Designing a nanobody against a PHP domain-containing protein from Chloroflexota

Target sequence: MPYLEFHIHTKAGSADSSITVDQLGEAAAAQGTHGLVIAEHFRVWTDWERDGFEARWGVRVYPAVEVTTNRGHIIVIGAEPAEKLPGTVEELLPYASSRGHRTIWAHPFRHYFDSIHGSQRPPFEAGLSPEELAQDPMLARADAIEAVNAICTDRENQLAAAVGALLGKPLTLGSDAHELDHVGAQRMEVLALPADIRELGDLLGELRGAAAGPAR

Starting nanobody, numbered sequentially along the chain: QVQLVESGGGLVQAGDSLRLACAASGITLSDYAVGWFRQAPGKEREYIARILSGSGAIYYADSVKGRYTISRDNAKNTAYLQMNSLKPEDTANYYCAAARLIFTNNNTILLYYWGQGTQVTVSS

Predicted starting complex, target first:
Amino acid sequence: MPYLEFHIHTKAGSADSSITVDQLGEAAAAQGTHGLVIAEHFRVWTDWERDGFEARWGVRVYPAVEVTTNRGHIIVIGAEPAEKLPGTVEELLPYASSRGHRTIWAHPFRHYFDSIHGSQRPPFEAGLSPEELAQDPMLARADAIEAVNAICTDRENQLAAAVGALLGKPLTLGSDAHELDHVGAQRMEVLALPADIRELGDLLGELRGAAAGPAR
Amino acid sequence: QVQLVESGGGLVQAGDSLRLACAASGITLSDYAVGWFRQAPGKEREYIARILSGSGAIYYADSVKGRYTISRDNAKNTAYLQMNSLKPEDTANYYCAAARLIFTNNNTILLYYWGQGTQVTVSS
């Protein structure tokens, strides 16, 4: 069965990543990863970059972008390389929907249980229950919730999974890779590798957080 | 006990049609993505078609586009593969698979089941 890895940053579009494109391709091929969702901070890979990577490494690329907003990070799948994206969730989520883009609310509860000092503005009010957090109208507008992020604590991930389940939203995993040794931290096994962005978008709808029984 | 049982294979001539069935027991097939795969002698298993559980979106490999149709009958808990305009190179053992993702704690697992396969032989 093919493996997908979501939420990867490289030096080609993320200033805080130390991963070169060639290092990513070599690592993904060696690990047996078949598809990568590349979520750079400030650009979307071009078709030429995607096609070159796929040809060299035999690893499919799904270009995306992780937008920094007023309420945390939103991964937008399907945006074009030159497309300008709104910087607030109130504008970005309706905008993405109107364009047929898919959205993932990345690590929504990262640092939620930390003390907050100074002028930082948290994405969500502290001290809320999962049921209260699930009433947030902007969370409801995202297409999916990143329920497992490799850089988050177990408590932060469990909160994301609980809120996503209460919302009935698809759930994703994310490596949030910024260093080479982060690559492969969170991979998703799938029945068949999506051929393109459209098929990936339909696959996201299948990732519901249903409790089906014990893992095998 | 979960079982997927393929049927409808056989020997046919080039240009003929066949309909394969994948009857499921022990699961509700509409909760699963269903895929059809084939393995010709001396080759690796090839993905050919799938239907997603939620959206019902249907996808085909390029090698069979326009000739094959996947469908699902939820009342019969059965998926189908209609194969038209068969060619000698379509000769293979055909398998269905049913899969869904399960989230456990901080991990995901693909829960999947395979059928035993049904042989399709296309003579010239």

All structures and binding effects described here are predicted by computation, and none was measured in a laboratory.

1. In the starting design, our first reference, CDR2 residue Ser53 hydrogen-bonds to the target's Glu206 through both backbone and side chain. What does Ser53→Phe do? Predicted binding is essentially unchanged, so the reference stays. The backbone bond survives, the ring rests against Glu206, and the binder's Ile102 gains contact with the target's Ala210. The new packing may offset the lost side-chain bond.

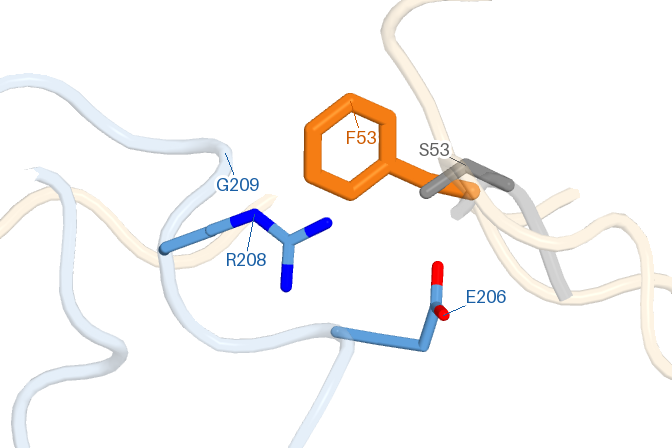
Ser53→Phe near the target's Glu206, Arg208 and Gly209, with the old side chain in gray, the new one in orange and target residues in blue. In every panel, a dashed line is a polar contact in that particular model; the text goes by what most predictions agree on, which may be fewer bonds.

2. Phe103, in CDR3, lies against the target's Leu171. How does Phe103→His fare? It scores below the reference and is dropped. Histidine still meets Leu171 and also reaches the target's Gly209, but its smaller, more polar ring is probably a poorer partner for a hydrophobic leucine.

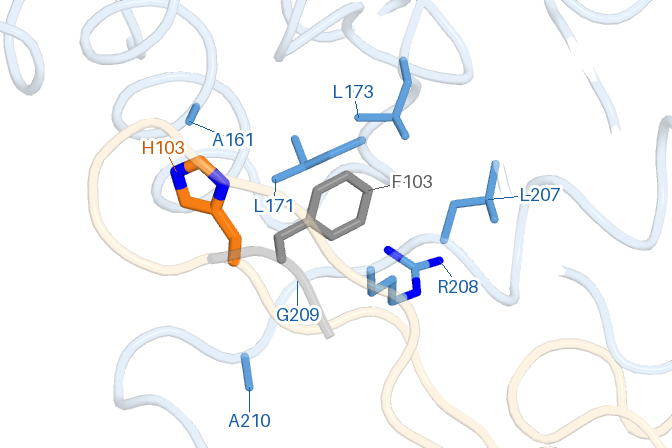
Phe103→His with the target's Ala161, Leu171, Leu173 and Gly209.

3. Ile109, also in CDR3, has no lasting contact with the target. Does Ile109→Leu matter? The swap is predicted to be neutral and is not kept. Leucine finds no consistent partner either, so exchanging these similar side chains seems to give the interface nothing new.

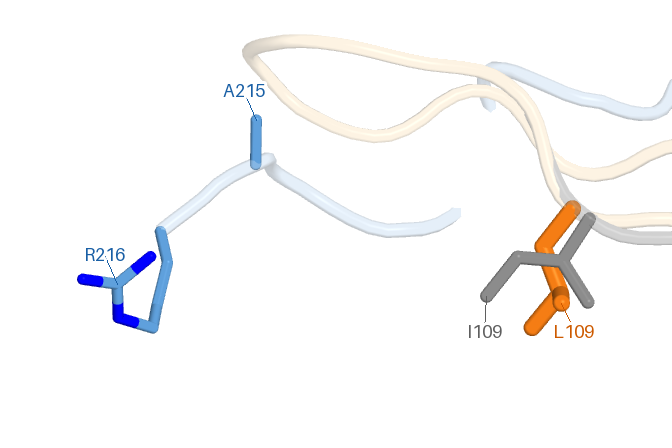
Ile109→Leu with the target's Ala215 and Arg216.

4. Gly35, in CDR1, only grazes the target's Leu191. What follows from Gly35→Ser? Predicted binding is sharply reduced, and glycine stays. No reliable bound arrangement emerges, so the cause is uncertain. Even a small polar side chain may crowd the spot where Leu191 meets the binder's Phe37 and Ala99, or disturb the nanobody's own fold.

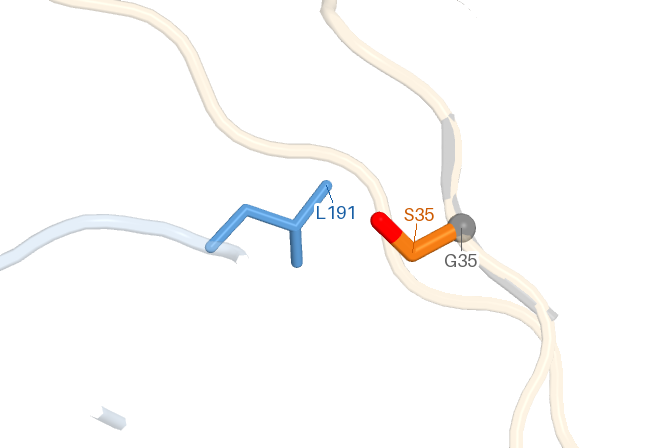
Gly35→Ser, overlaid on the reference pose, with the target's Leu191.

5. Tyr59, in CDR2, rests on the target's Glu199 and Asp202 and hydrogen-bonds to Asp202. What is the effect of Tyr59→Asn? The variant scores far below the reference and is discarded. Its placement on the target is too uncertain to read contacts from. Asparagine can form hydrogen bonds, but it probably lacks the reach and broad face that let tyrosine lie along this acidic helix.

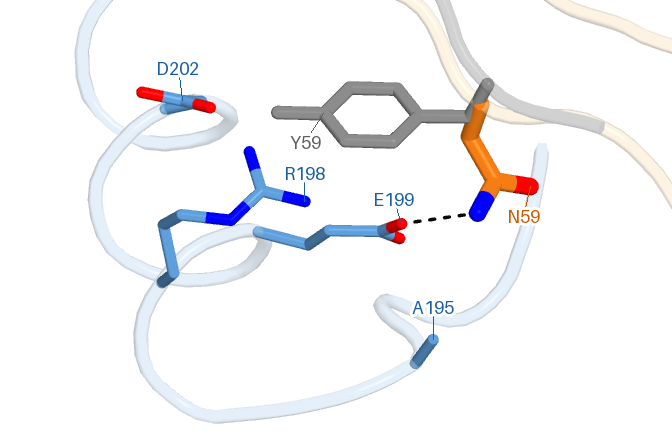
Tyr59→Asn with the target's Arg198, Glu199 and Asp202.

6. Ile102, in CDR3, touches the target's Ala212. How does Ile102→Thr compare? It scores about level with the reference, which is retained. Threonine makes no persistent contact with the target, suggesting that the contact with Ala212 contributes little.

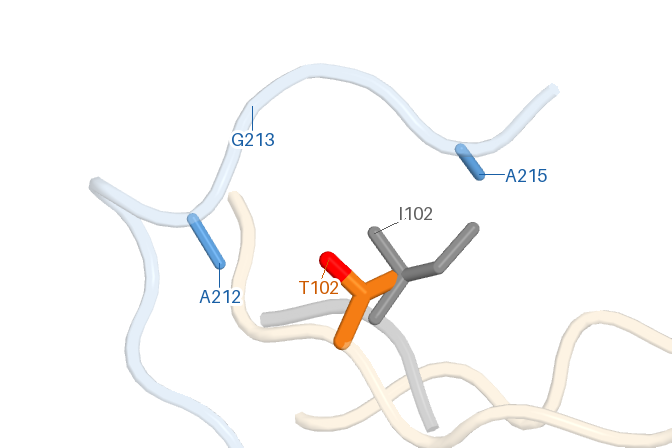
Ile102→Thr with the target's Ala212, Gly213 and Ala215.

7. Tyr112, late in CDR3, sits against the target's Met1. What happens with Tyr112→Trp? The modelled interface deteriorates severely, and tyrosine is kept. The prediction no longer settles on a trustworthy complex. The bulkier double ring may not fit here, although the single original contact does not explain so large a loss.

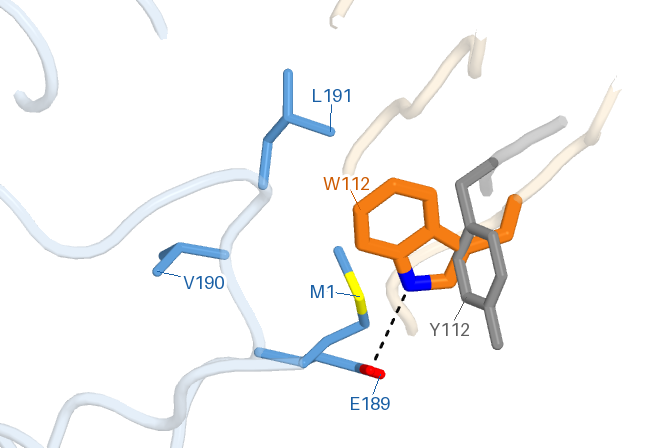
Tyr112→Trp with the target's Met1, Glu189, Val190 and Leu191.

8. Arg50, in CDR2, forms a salt bridge with the target's Glu199, lies against its Ala192 and hydrogen-bonds to that alanine's backbone. What does Arg50→Val bring? The swap is predicted to be strongly deleterious and is rejected. No dependable binding mode is found. Short, uncharged valine can supply neither polar interaction, which suggests that arginine anchors the binder by linking a target loop to the acidic helix.

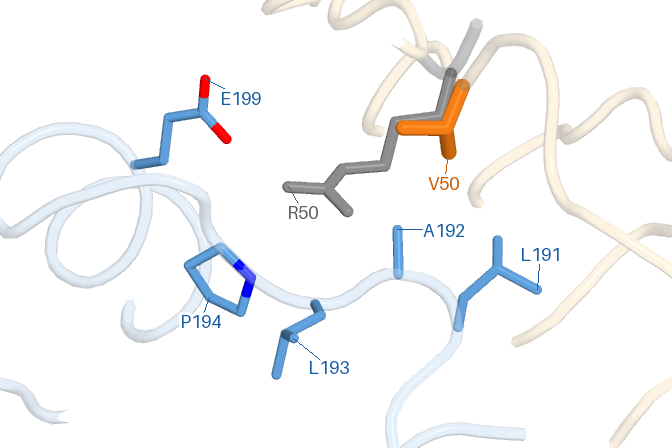
Arg50→Val with the target's Leu191, Ala192 and Glu199.

9. The binder's Tyr59 still lies along the target's Glu199 and Asp202, hydrogen-bonded to the latter. How does Tyr59→Arg perform? Predicted binding is greatly reduced, so the reference stands. Again the complex cannot be modelled with confidence. A positive charge might seem suited to two acidic neighbours, but the losses with both arginine and asparagine suggest that the site favors a rigid ring with a well-placed hydroxyl.

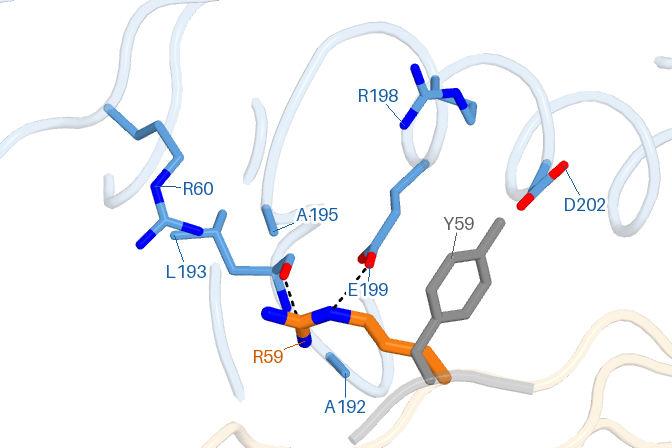
Tyr59→Arg with the target's Arg198, Glu199 and Asp202.

10. Leu101, in CDR3, contacts the target's Met188 and Leu207. What comes of Leu101→Tyr? The modelled interface improves, and this variant becomes the reference. Tyrosine keeps both partners and extends to the target's Leu203 and Glu206, while the binder's Phe103 picks up the target's Ala161. Wider coverage of this largely hydrophobic patch may help, though the gain could also come from a shift in the loop.

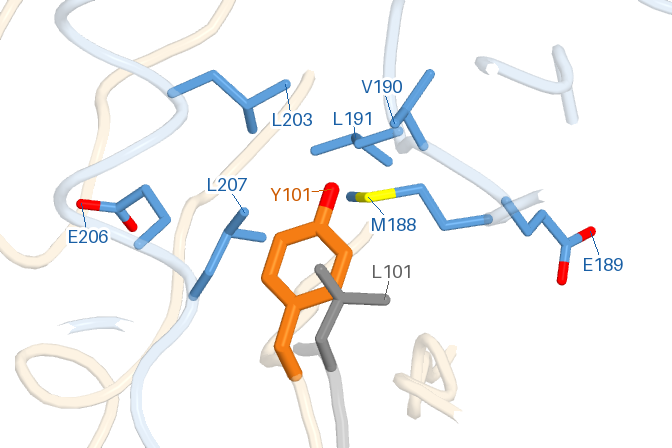
Leu101→Tyr with the target's Met188, Leu203, Glu206 and Leu207.

11. Ala97, at the base of CDR3, is in marginal contact with the target's Leu191. Where does Ala97→Arg land? It scores below the reference and is set aside. Arginine itself hardly engages Leu191. The binder's Tyr101 gains contacts with the target's Val190 and Leu191, including a hydrogen bond to the latter's backbone. However, the binder's Phe37 loses Leu191, and its Tyr47 and Arg50 no longer pack against the target's Ala192. The long, charged side chain appears to unseat this stretch of the target.

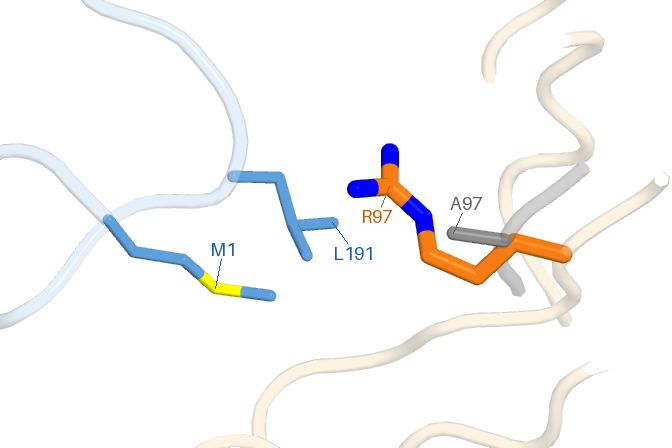
Ala97→Arg with the target's Met1 and Leu191.

12. Thr108, in CDR3, leans on the target's Leu173. What does Thr108→Asn change? Predicted binding is improved, and the swap joins Tyr101 in the reference. Asparagine keeps Leu173, adds the target's Met188 and hydrogen-bonds to the backbones of its Leu171 and Leu207, although the binder's Tyr101 loses the target's Leu203. Even hydrophobic residues offer polar backbone groups, and a compact amide seems well sized to bridge these two.

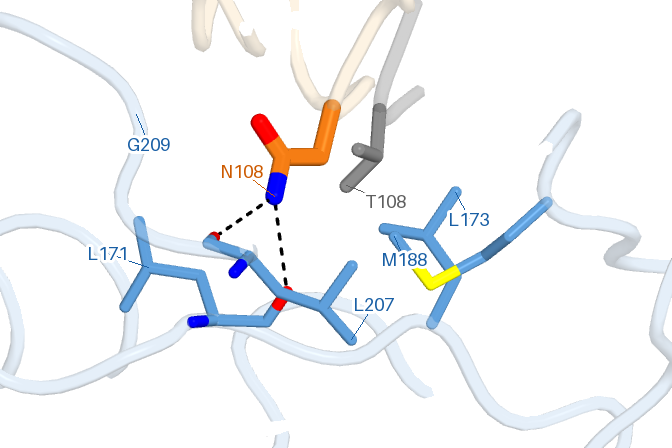
Thr108→Asn with the target's Leu171, Leu173, Met188 and Leu207.

13. The binder's Asn108 now bonds to the backbones of the target's Leu171 and Leu207 and touches its Leu173 and Met188. What about Asn108→Arg? The swap is predicted to be deleterious, so asparagine remains. Arginine keeps these contacts, packs against Leu207 and adds a bond to the backbone of the target's Arg208. Meanwhile the binder's Tyr101 shifts toward the target's Val190, Leu191 and Leu203, trading backbone bonds at Glu189 and Ala210 for one at Leu191. That rearrangement, or placing a charge among hydrophobic side chains, may cost more than the extra contacts return.

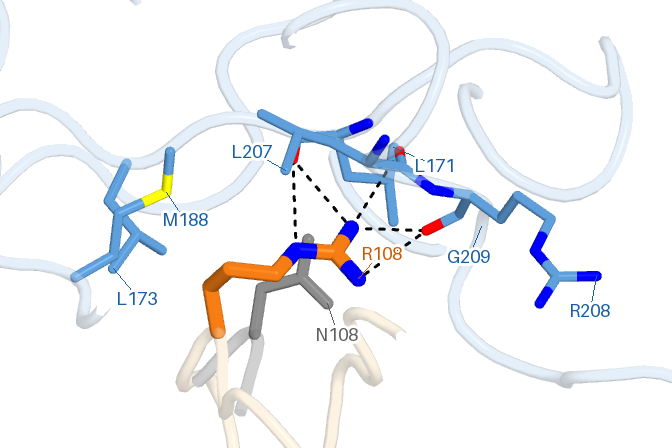
Asn108→Arg with the target's Leu171, Leu173, Met188, Leu207 and Arg208.

14. The binder's Phe103 by now covers the target's Ala147, Val148, Ala161 and Leu171. How does Phe103→Tyr fare? Predicted binding is about the same, and phenylalanine stays. Tyrosine gives up Ala147 but reaches the target's Gly209 and forms a backbone-to-backbone hydrogen bond with its Ala210. Taken with the histidine result, this suggests that the patch prefers a six-membered aromatic ring and tolerates a hydroxyl on it.

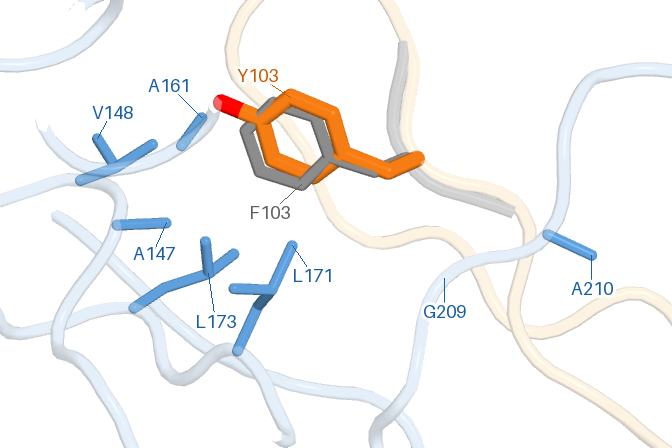
Phe103→Tyr with the target's Ala147, Val148, Ala161, Leu171, Gly209 and Ala210.

15. In the current reference, the binder's Ile102 just brushes the target's Gly209 and Ala210. What does Ile102→Leu do? The swap is predicted to be neutral and is not carried forward. Leucine settles against the target's Ala211 and Ala212. As with threonine, altering contacts with this probably flexible tail seems to count for little.

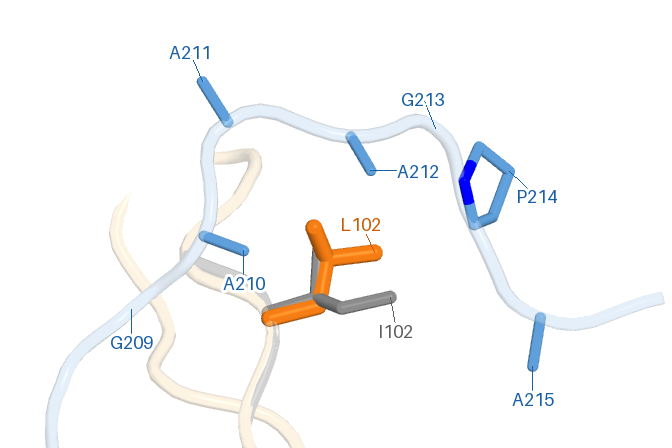
Ile102→Leu with the target's Gly209, Ala210, Ala211 and Ala212.

16. Leu52, in CDR2, lies against the target's Asp202 and Glu206. What is the result of Leu52→Phe? It scores above the reference and replaces it. The ring keeps both contacts and adds the target's Glu199 and Leu203. On the binder, Tyr47 gains a hydrogen bond to Glu199, Tyr59 gains one to the backbone of the target's Arg198, and Ala57 meets Asp202, while Tyr101 loses Glu206 and Trp114 loses the target's Met1. A broad ring can cover both Leu203 and the nonpolar stems of the acidic side chains, probably seating CDR2 more snugly on the helix.

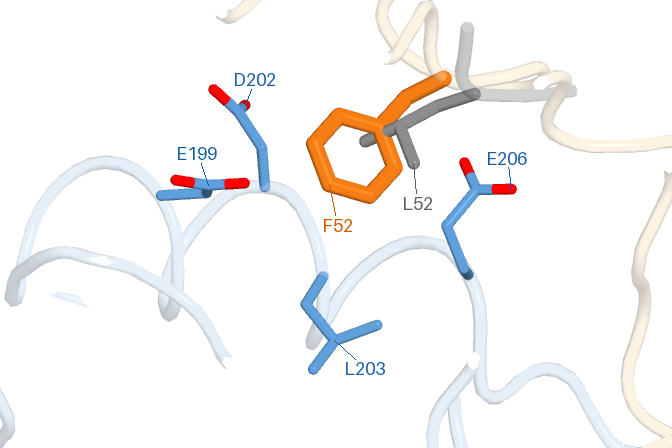
Leu52→Phe with the target's Glu199, Asp202, Leu203 and Glu206.

17. The binder's Tyr101 touches the target's Met188 and Leu207 and hydrogen-bonds to the backbone of its Glu189. How does Tyr101→Thr compare? It scores about level with the reference, which keeps tyrosine. Threonine retains only Leu207. The binder's Asn108 loses its bond to that leucine's backbone, while Phe103 gains the target's Leu173. These contacts do not readily explain the tie, but with Asn108 and Phe52 present, the interface may depend less on a large residue here.

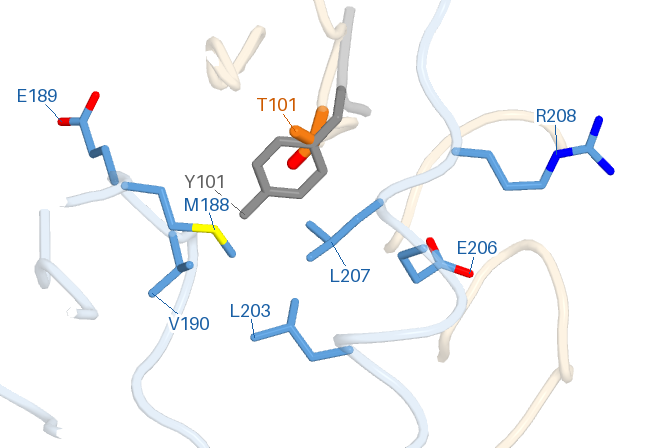
Tyr101→Thr with the target's Met188, Glu189, Leu203 and Leu207.

The best design overall carries Leu52→Phe + Leu101→Tyr + Thr108→Asn. It scores far above the starting nanobody, and its interface is predicted with confidence.

Final sequence: QVQLVESGGGLVQAGDSLRLACAASGITLSDYAVGWFRQAPGKEREYIARIFSGSGAIYYADSVKGRYTISRDNAKNTAYLQMNSLKPEDTANYYCAAARYIFTNNNNILLYYWGQGTQVTVSS

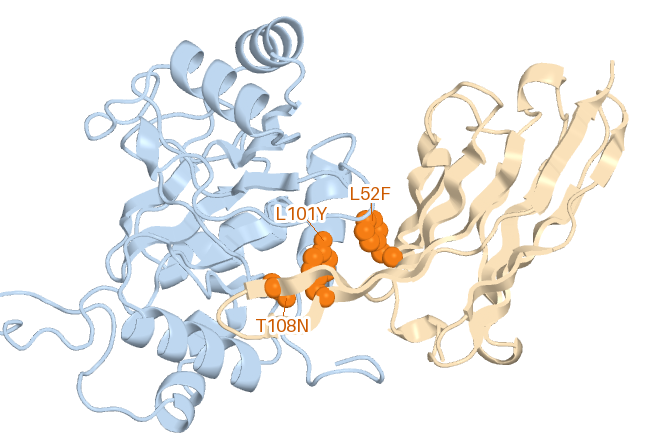
The final complex, with the target in pale blue, the binder in pale orange and the side chains that differ from the start as orange spheres.

Along the target's acidic helix, from Arg198 to Glu206, the predictions favor aromatic faces combined with well-placed polar groups. The binder's Arg50 pairs with Glu199 and bonds to the backbone of the target's Ala192, Tyr59 bonds to Asp202, and Phe52 spreads across the helix to Leu203. Binder positions 53 and 54 hold Glu206 through their backbones, leaving some freedom in the side chain at 53.

On the hydrophobic surface formed by the target's Leu171, Leu173, Met188 and Leu207, the predictions favor phenylalanine or tyrosine at binder position 103 and a compact asparagine at 108 to engage the target's backbone. Tyrosine at 101 scores above leucine, though threonine matches it in the final design. Around the target's Leu191, the binder's small Gly35 and Ala97 are favored, as is Tyr112 beside the target's Met1. Binder positions 102 and 109 appear indifferent to the modest swaps tried.

The predictions argue against enlarging binder positions 35, 97 or 112, giving up Arg50 or Tyr59, or putting histidine at 103 or arginine at 108. They favor side chains that fit without displacing their neighbours, since extra contacts alone do not ensure better predicted binding.